# Fitting a minibinder to a helical surface of a VapC toxin

A surface that mixes greasy and polar groups poses a problem for a binder. Covering hydrocarbon is favorable, but any polar group buried along with it loses its water and needs a new partner. The site considered here, on a VapC family toxin from a type II toxin-antitoxin system of Sphingomonadales, is such a mixture, formed by helices and adjoining loops.

Target sequence: MSRVFDASAVLALLNNEKGAGKAASLIAGSSLSAVKAIEVQQKLIDVGMEAVAAETMLASLGLHITPFDAQQASIAASLRPIARQHRLSLADCACIALSRALQLPALSGDQAWKQISKEAGFTFDNVRR

Starting binder, 63 residues: MKFFIEVMTIKDPKEALKKLEEQYDKRIEKAKKNPGLSVELYKFMFEQVKDYLREKIEEEEKK

The two are predicted to dock like this:
């Protein structure tokens, strides 16, 4: 079953954190926002990877990295009241926008997404459960 | 999957490739015993990292 991965779900798999098995079982055929791909690659660079190595590492997972477009920008922008109240980053909004555009659950380890999912119009799937 | 992160943070690609290849069988056996890991994903990642490191070695030898 396809998901839109949040960076925390990708990193749970790569770091063998709680939820790595669920992430591994769902990753084939799933999507990652190109904006969240920034976050994943930056985390890998922070631990010492060169930029090309981080890009290769992410690409090896077989996720579809989806370009960010104007439709997604409009959806992400519409989340501003929720984002302000719940401290969602721009990248979080991009992930949720893709989840809404594709009508697929967003897979994340961020528990704050559970309480906002109905208001924000997406289905939250907890990678750690 | 931490193993791949460890390998990809080694600055010398020859050292990284040696570590990758020395540990492959051991890491595959660990993946088989871990219900949260796919052996097929692990093998795929191994081949991708190996190809990257070999290409990087070739680039450095052309300097």
């Amino acid at each position: 079953m396809s998901r839109v991965f949040d960076a925390s779900a990708v990193l749970a798999l790569l770091n063998n954190e709680k939820g790595a098995g669920k992430a591994a079982s769902l990753i084939a055929g799933s999507s990652l926002s190109a904006v969240k791909a920034i976050e994943v690659q930056q985390k890998l660079i922070d631990v010492g990877m060169e930029a090309v190595a981080a890009e290769t590492m992410l690409a090896s997972l077989g996720l579809h990295i989806t370009p960010f477009d104007a439709q997604q920008a409009s959806i992400a922008a519409s989340l501003r009241p929720i984002a302000r109240q719940h401290r969602l980053s721009l990248a979080d909004c991009a992930c949720i926008a893709l989840s809404r555009a594709l009508q697929l659950p967003a897979l994340s380890g961020d528990q704050a997404w559970k309480q906002i999912s109905k208001e924000a119009g997406f289905t939250f799937d907890n990678v750690r459960r | 999957m931490k193993f791949f992160i460890e390998v990809m943070t080694i600055k010398d690609p020859k050292e990284a490739l040696k570590k990758l290849e020395e540990q492959y069988d051991k890491r595959i056996e660990k993946a088989k015993k871990n219900p949260g890991l796919s052996v097929e994903l692990y093998k795929f990642m191994f081949e991708q990292v190996k190809d990257y490191l070999r290409e990087k070695i070739e680039e450095e030898e052309k300097k």

All structures and outcomes here are computed, so every statement about binding is a prediction from a modeled interface rather than a measurement. Each mutant carries changes to the binder and is compared with the template, the best design up to that point. The first template is the starting binder, which the prediction cannot place reliably on the target.

## 1. Positions 2, 5, 44 and 48

The mutant with Lys2Leu, Ile5Ala, Phe44Ile and Gln48Asp ranks worse than the template. The changes fall in the binder's opening loop and its first and third helices. Neither design docks convincingly, so there are no trustworthy contacts to explain the difference.

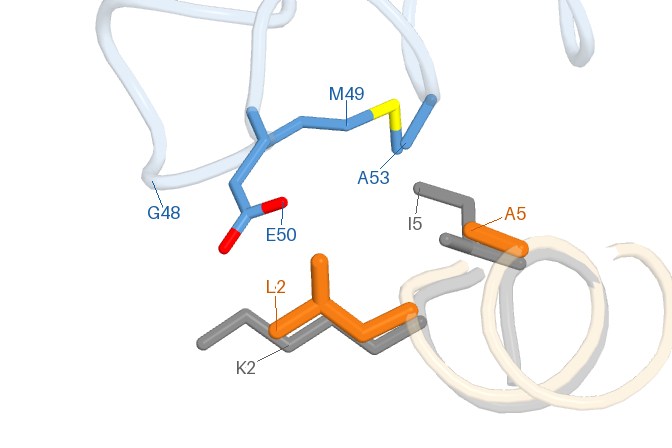
Ile5Ala and Lys2Leu near target Gly48, Met49, Glu50 and Ala53, with the old binder laid onto the new pose, old side chains in gray, new ones in orange and target residues in blue. Dashes in these pictures mark polar contacts in a single prediction; the text counts only contacts that most of the models share.

## 2. Position 4

Phe4Lys is predicted to bind more weakly. It replaces an aromatic ring in the first helix with a flexible, charged chain. Losing hydrophobic surface may matter, but the binder's placement remains uncertain.

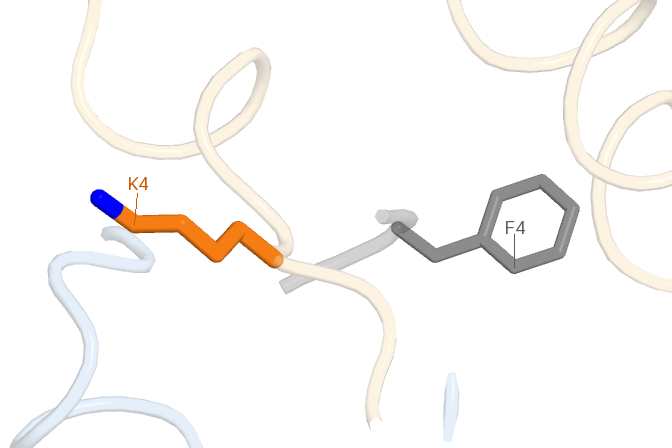
Phe4Lys, with the old binder laid onto the new pose and no target residue close enough to draw.

## 3. Position 8

With Met8Tyr, computed binding goes down. A pliable side chain in the first helix becomes a rigid ring with a hydroxyl, and again no dependable complex emerges to show why that hurts.

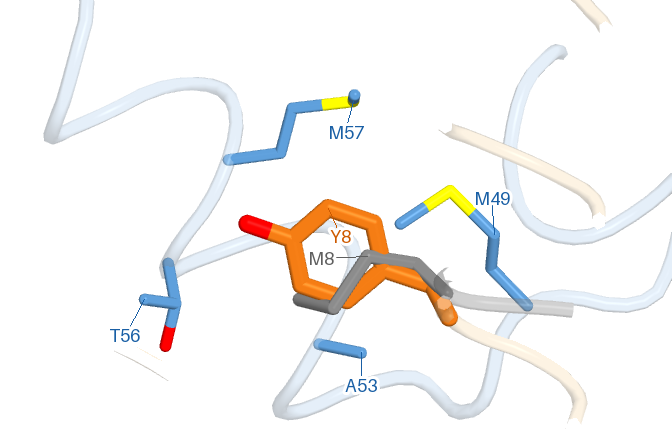
Met8Tyr beside target Met49, Ala53, Thr56 and Met57.

## 4. Positions 48 and 52

Gln48Ser with Tyr52Ala comes out behind in the prediction. Both changes shorten side chains on one face of the third helix, perhaps leaving less to touch the target, though the pose is too uncertain to tell.

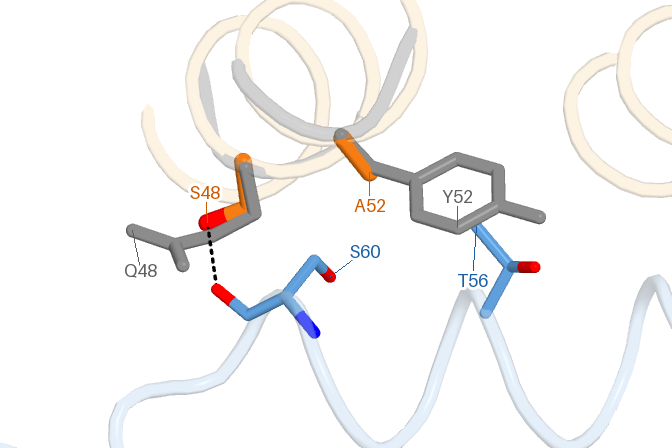
Tyr52Ala and Gln48Ser near target Thr56 and Ser60, with the old binder laid onto the new pose.

## 5. Position 5

Ile5Asp ranks worse. Aspartate is costly to bury and is a poorer helix former than isoleucine, but without a reliable pose either explanation is a guess. The starting binder is still the template.

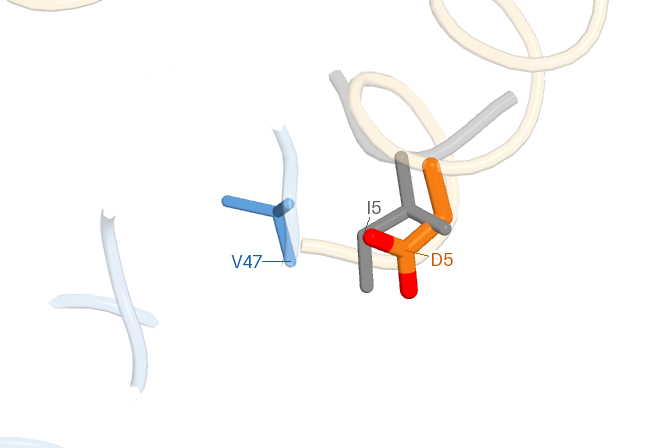
Ile5Asp near target Val47, with the old binder laid onto the new pose.

## 6. Position 44

Phe44Arg is predicted to bind far more tightly and becomes the template. The binder now takes a well-defined position, with Arg44, in the third helix, just grazing target Ser60, Leu61 and Gly62.

So light a contact hardly explains so large a gain. One possibility is that arginine suits the watery rim of the site, where a target helix ends, while phenylalanine encouraged competing placements.

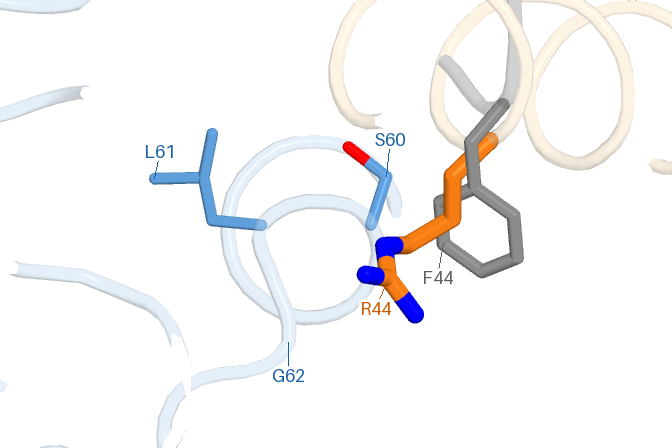
Phe44Arg beside target Ser60, Leu61 and Gly62.

## 7. Positions 4, 36, 52 and 56

Combining Phe4Ile, Gly36Phe, Tyr52Met and Lys56His sends computed binding sharply down, and the defined pose is lost. In the template, Phe4 rests against target Met57, and Gly36 skims target Gly21 and Ala24. Tyr52 lies over target Val52, Ala53 and Thr56, while Lys56 forms a salt bridge with target Glu50.

Histidine, shorter and mostly uncharged, is unlikely to keep that bridge, and a ring at position 36 could crowd a close approach. No single change can be blamed.

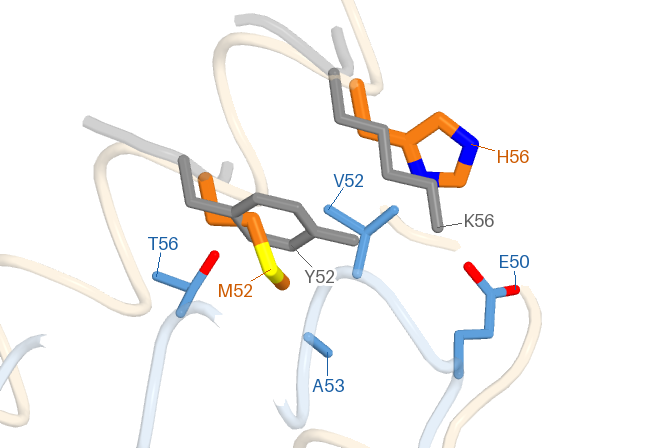
Tyr52Met and Lys56His with target Glu50, Val52, Ala53 and Thr56.

## 8. Positions 8 and 44

Met8Leu with Arg44Asn ranks worse. Leu8 keeps methionine's contacts with target Met49, Ala53 and Met57 but no longer reaches target Thr56. Asn44 trades arginine's light touch for a hydrogen bond to the backbone of target Ser60. Either change could be responsible, but a new hydrogen bond evidently does not guarantee a better prediction.

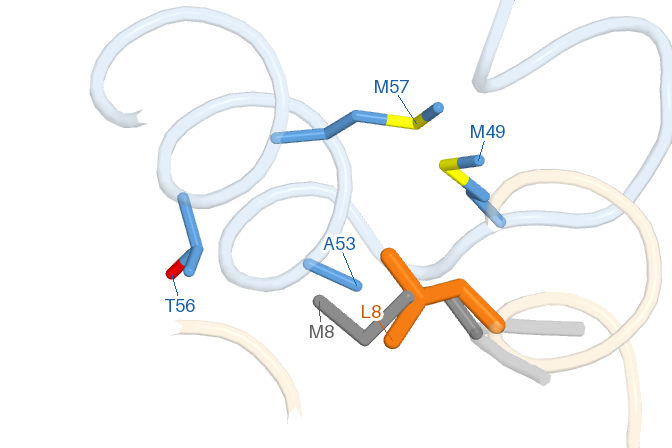
Met8Leu among target Met49, Ala53, Thr56 and Met57.

## 9. Position 52

Tyr52Trp comes out far behind in the prediction. Tyrosine covers target Val52, Ala53 and Thr56, whereas the tryptophan mutant has no reliable placement. Aromatic character alone is therefore not enough, and the larger ring system may fit this patch poorly.

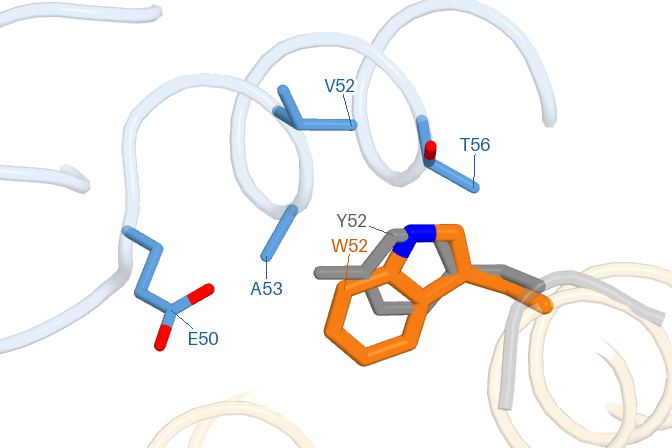
Tyr52Trp near target Glu50, Val52, Ala53 and Thr56.

## 10. Positions 5 and 8

The pair Ile5Ala and Met8Trp is predicted to bind much more weakly, and the docking becomes uncertain. In the template, Ile5 nestles against target Leu14, Leu44 and Met49, with Met8 next to it on target Met49, Ala53, Thr56 and Met57. Alanine probably leaves a gap, and tryptophan may overfill the neighboring space, but their effects cannot be separated.

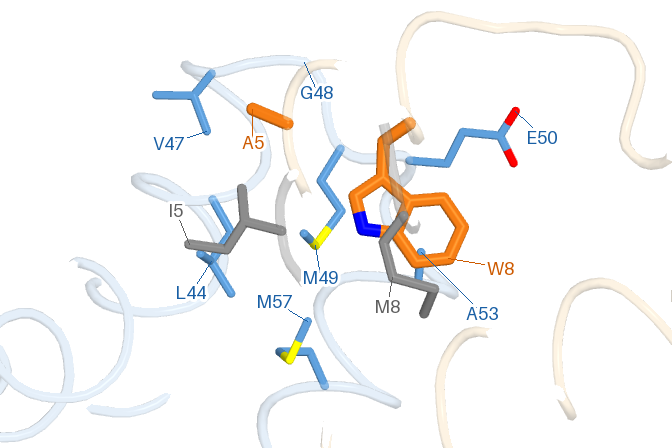
Met8Trp and Ile5Ala with target Leu44, Val47, Met49, Ala53 and Met57 among the residues shown.

## 11. Position 52

Tyr52Asn ranks far worse and also loses the defined pose. A short polar amide presumably cannot replace the broad face that tyrosine presents to target Val52, Ala53 and Thr56. The Phe44Arg design remains the template.

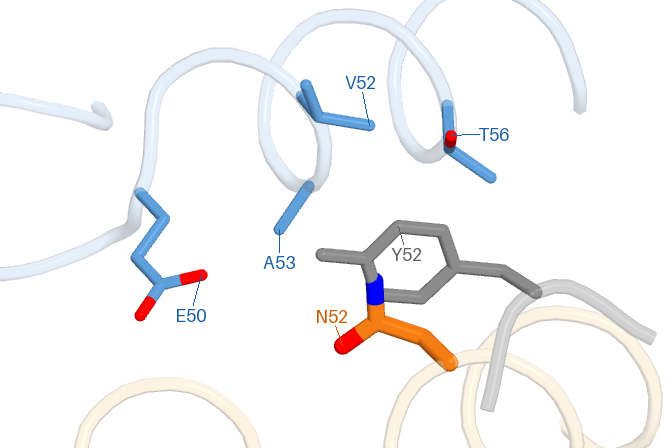
Tyr52Asn near target Glu50, Val52, Ala53 and Thr56.

## 12. Positions 37 and 49

With Leu37Ala and Val49Leu, computed binding goes up, and both changes enter the template. Position 37 makes no lasting contact with the target in either design. Val49 has none either, but the longer Leu49 reaches from the third helix to target Thr56, Met57 and Ser60. Elsewhere, Arg44 settles against target Gly62, and Met8 lets go of target Thr56.

Leucine's extra reach is the likeliest explanation, although the alanine may contribute, since both new residues favor helices.

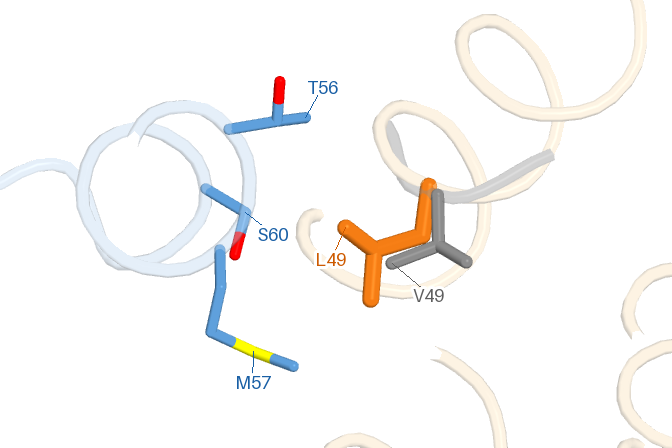
Val49Leu beside target Thr56, Met57 and Ser60.

## 13. Position 52

Tyr52Asp is predicted to bind far more weakly. Aspartate still touches target Thr56 but gives up target Val52 and Ala53, and Arg44 loses its hold on target Gly62. Repulsion from target Glu50 may add to the cost. Together with the tryptophan and asparagine results, this suggests that the patch favors a ring of about tyrosine's size.

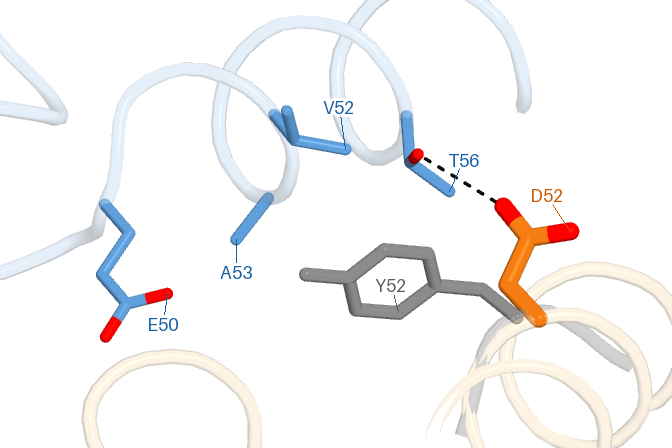
Tyr52Asp near target Glu50, Val52, Ala53 and Thr56.

## 14. Positions 2, 4, 5 and 45

The mutant with Lys2Gln, Phe4Glu, Ile5Ser and Met45Phe ranks far worse, and it docks differently. In the template, Lys2 touches target Asn15 and makes a backbone-to-backbone hydrogen bond with target Leu14, while Phe4 and Ile5 cover the target's hydrophobic patch. None of their replacements stays in contact.

Met45 lay against target Ser60 and Leu61, but Phe45 instead meets target Leu14, Asn15, Leu44, Val47, Met49 and Met57. The ring seems to take over the area vacated by the first helix without making up for the loss.

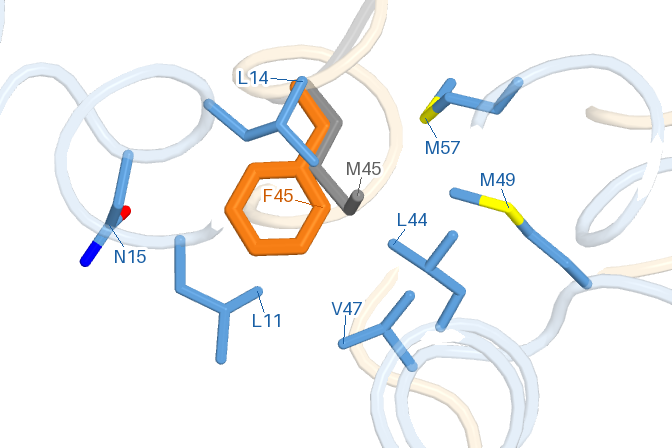
Met45Phe among target Leu14, Asn15, Leu44, Val47, Met49 and Met57, with the old binder laid onto the new pose.

## 15. Positions 2, 35, 38 and 63

Lys2Arg, Pro35Ser, Ser38Met and Lys63Gln together come out ahead in the prediction, and all are carried forward. Ser38 only brushed target Ala24, whereas Met38 lies against both that residue and target Leu13. Arg2 stays with target Asn15 but lacks the backbone hydrogen bond to target Leu14. Loop positions 35 and 63 have no steady contact before or after, and Thr9 gains one with target Met49.

The hydrophobic surface newly covered by methionine is a plausible source of the gain, but no mutant isolates it.

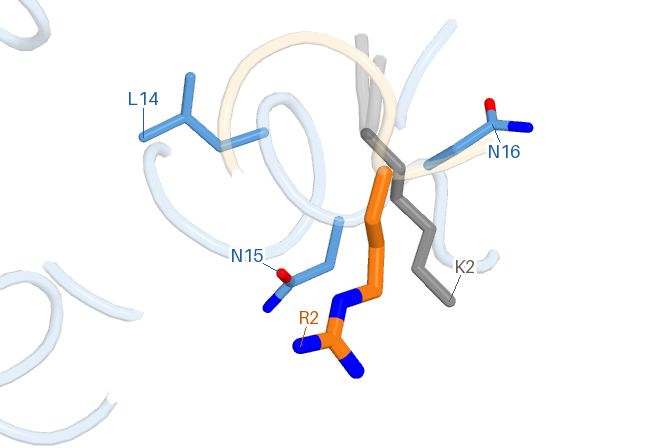
Lys2Arg beside target Leu14, Asn15 and Asn16.

## 16. Position 9

Thr9Ile leaves computed binding about the same, so the template keeps threonine. In the first helix, Thr9 touches target Gly48 and Met49, while Ile9 touches target Val47 and Gly48. The greasier side chain appears simply to exchange one contact for another along this target loop.

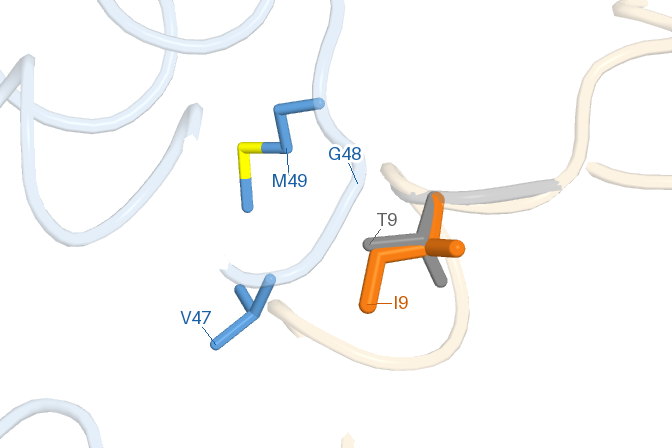
Thr9Ile beside target Val47, Gly48 and Met49.

## 17. Positions 13 and 50

Pro13Ala with Lys50Ile ranks roughly level with the template and is not adopted. These positions, in the second and third helices, have no persistent contact with the target in either design, which fits the neutral result. Met8 loses its contact with target Ala53 at no evident net cost.

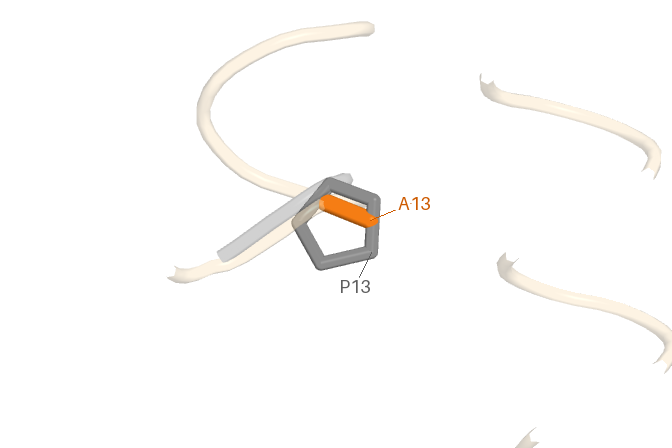
Pro13Ala, with no target residue close enough to draw.

## What this target wants

The best design is mutant 15, which ranks far better than the start and has a confidently predicted interface. It carries Lys2Arg, Pro35Ser, Leu37Ala, Ser38Met, Phe44Arg, Val49Leu and Lys63Gln.

Final sequence: MRFFIEVMTIKDPKEALKKLEEQYDKRIEKAKKNSGAMVELYKRMFEQLKDYLREKIEEEEKQ

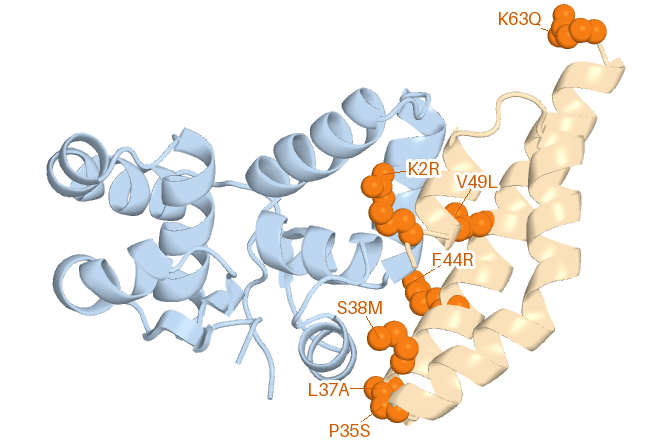
The final complex, with the target in pale blue, the binder in pale orange and side chains that differ from the start as orange spheres.

The predictions favor a hydrophobic center supplied by two binder helices. From the first, Phe4, Ile5 and Met8 cover target Leu14, Leu44, Met49, Ala53 and Met57. From the third, Met38 and Leu41 meet target Leu13 and Ala24, while Met45 and Leu49 span the stretch from target Thr56 to Leu61. Nonpolar side chains with enough reach appear to suit these positions. The clearest single preference is for tyrosine at binder position 52, over target Val52, Ala53 and Thr56.

At the rim, the predictions favor arginine over phenylalanine at position 44, which in the final model hydrogen-bonds to the backbone of target Ser60. Binder Lys56 pairs with target Glu50, although its value is never tested alone.

The predictions argue against tryptophan or short polar residues at position 52, charge at positions 4 and 5, and bulky rings at position 8, though the single changes at 4, 5 and 8 were judged without a reliable pose. Extra hydrophobicity at position 9 or away from the interface brings no clear computed gain.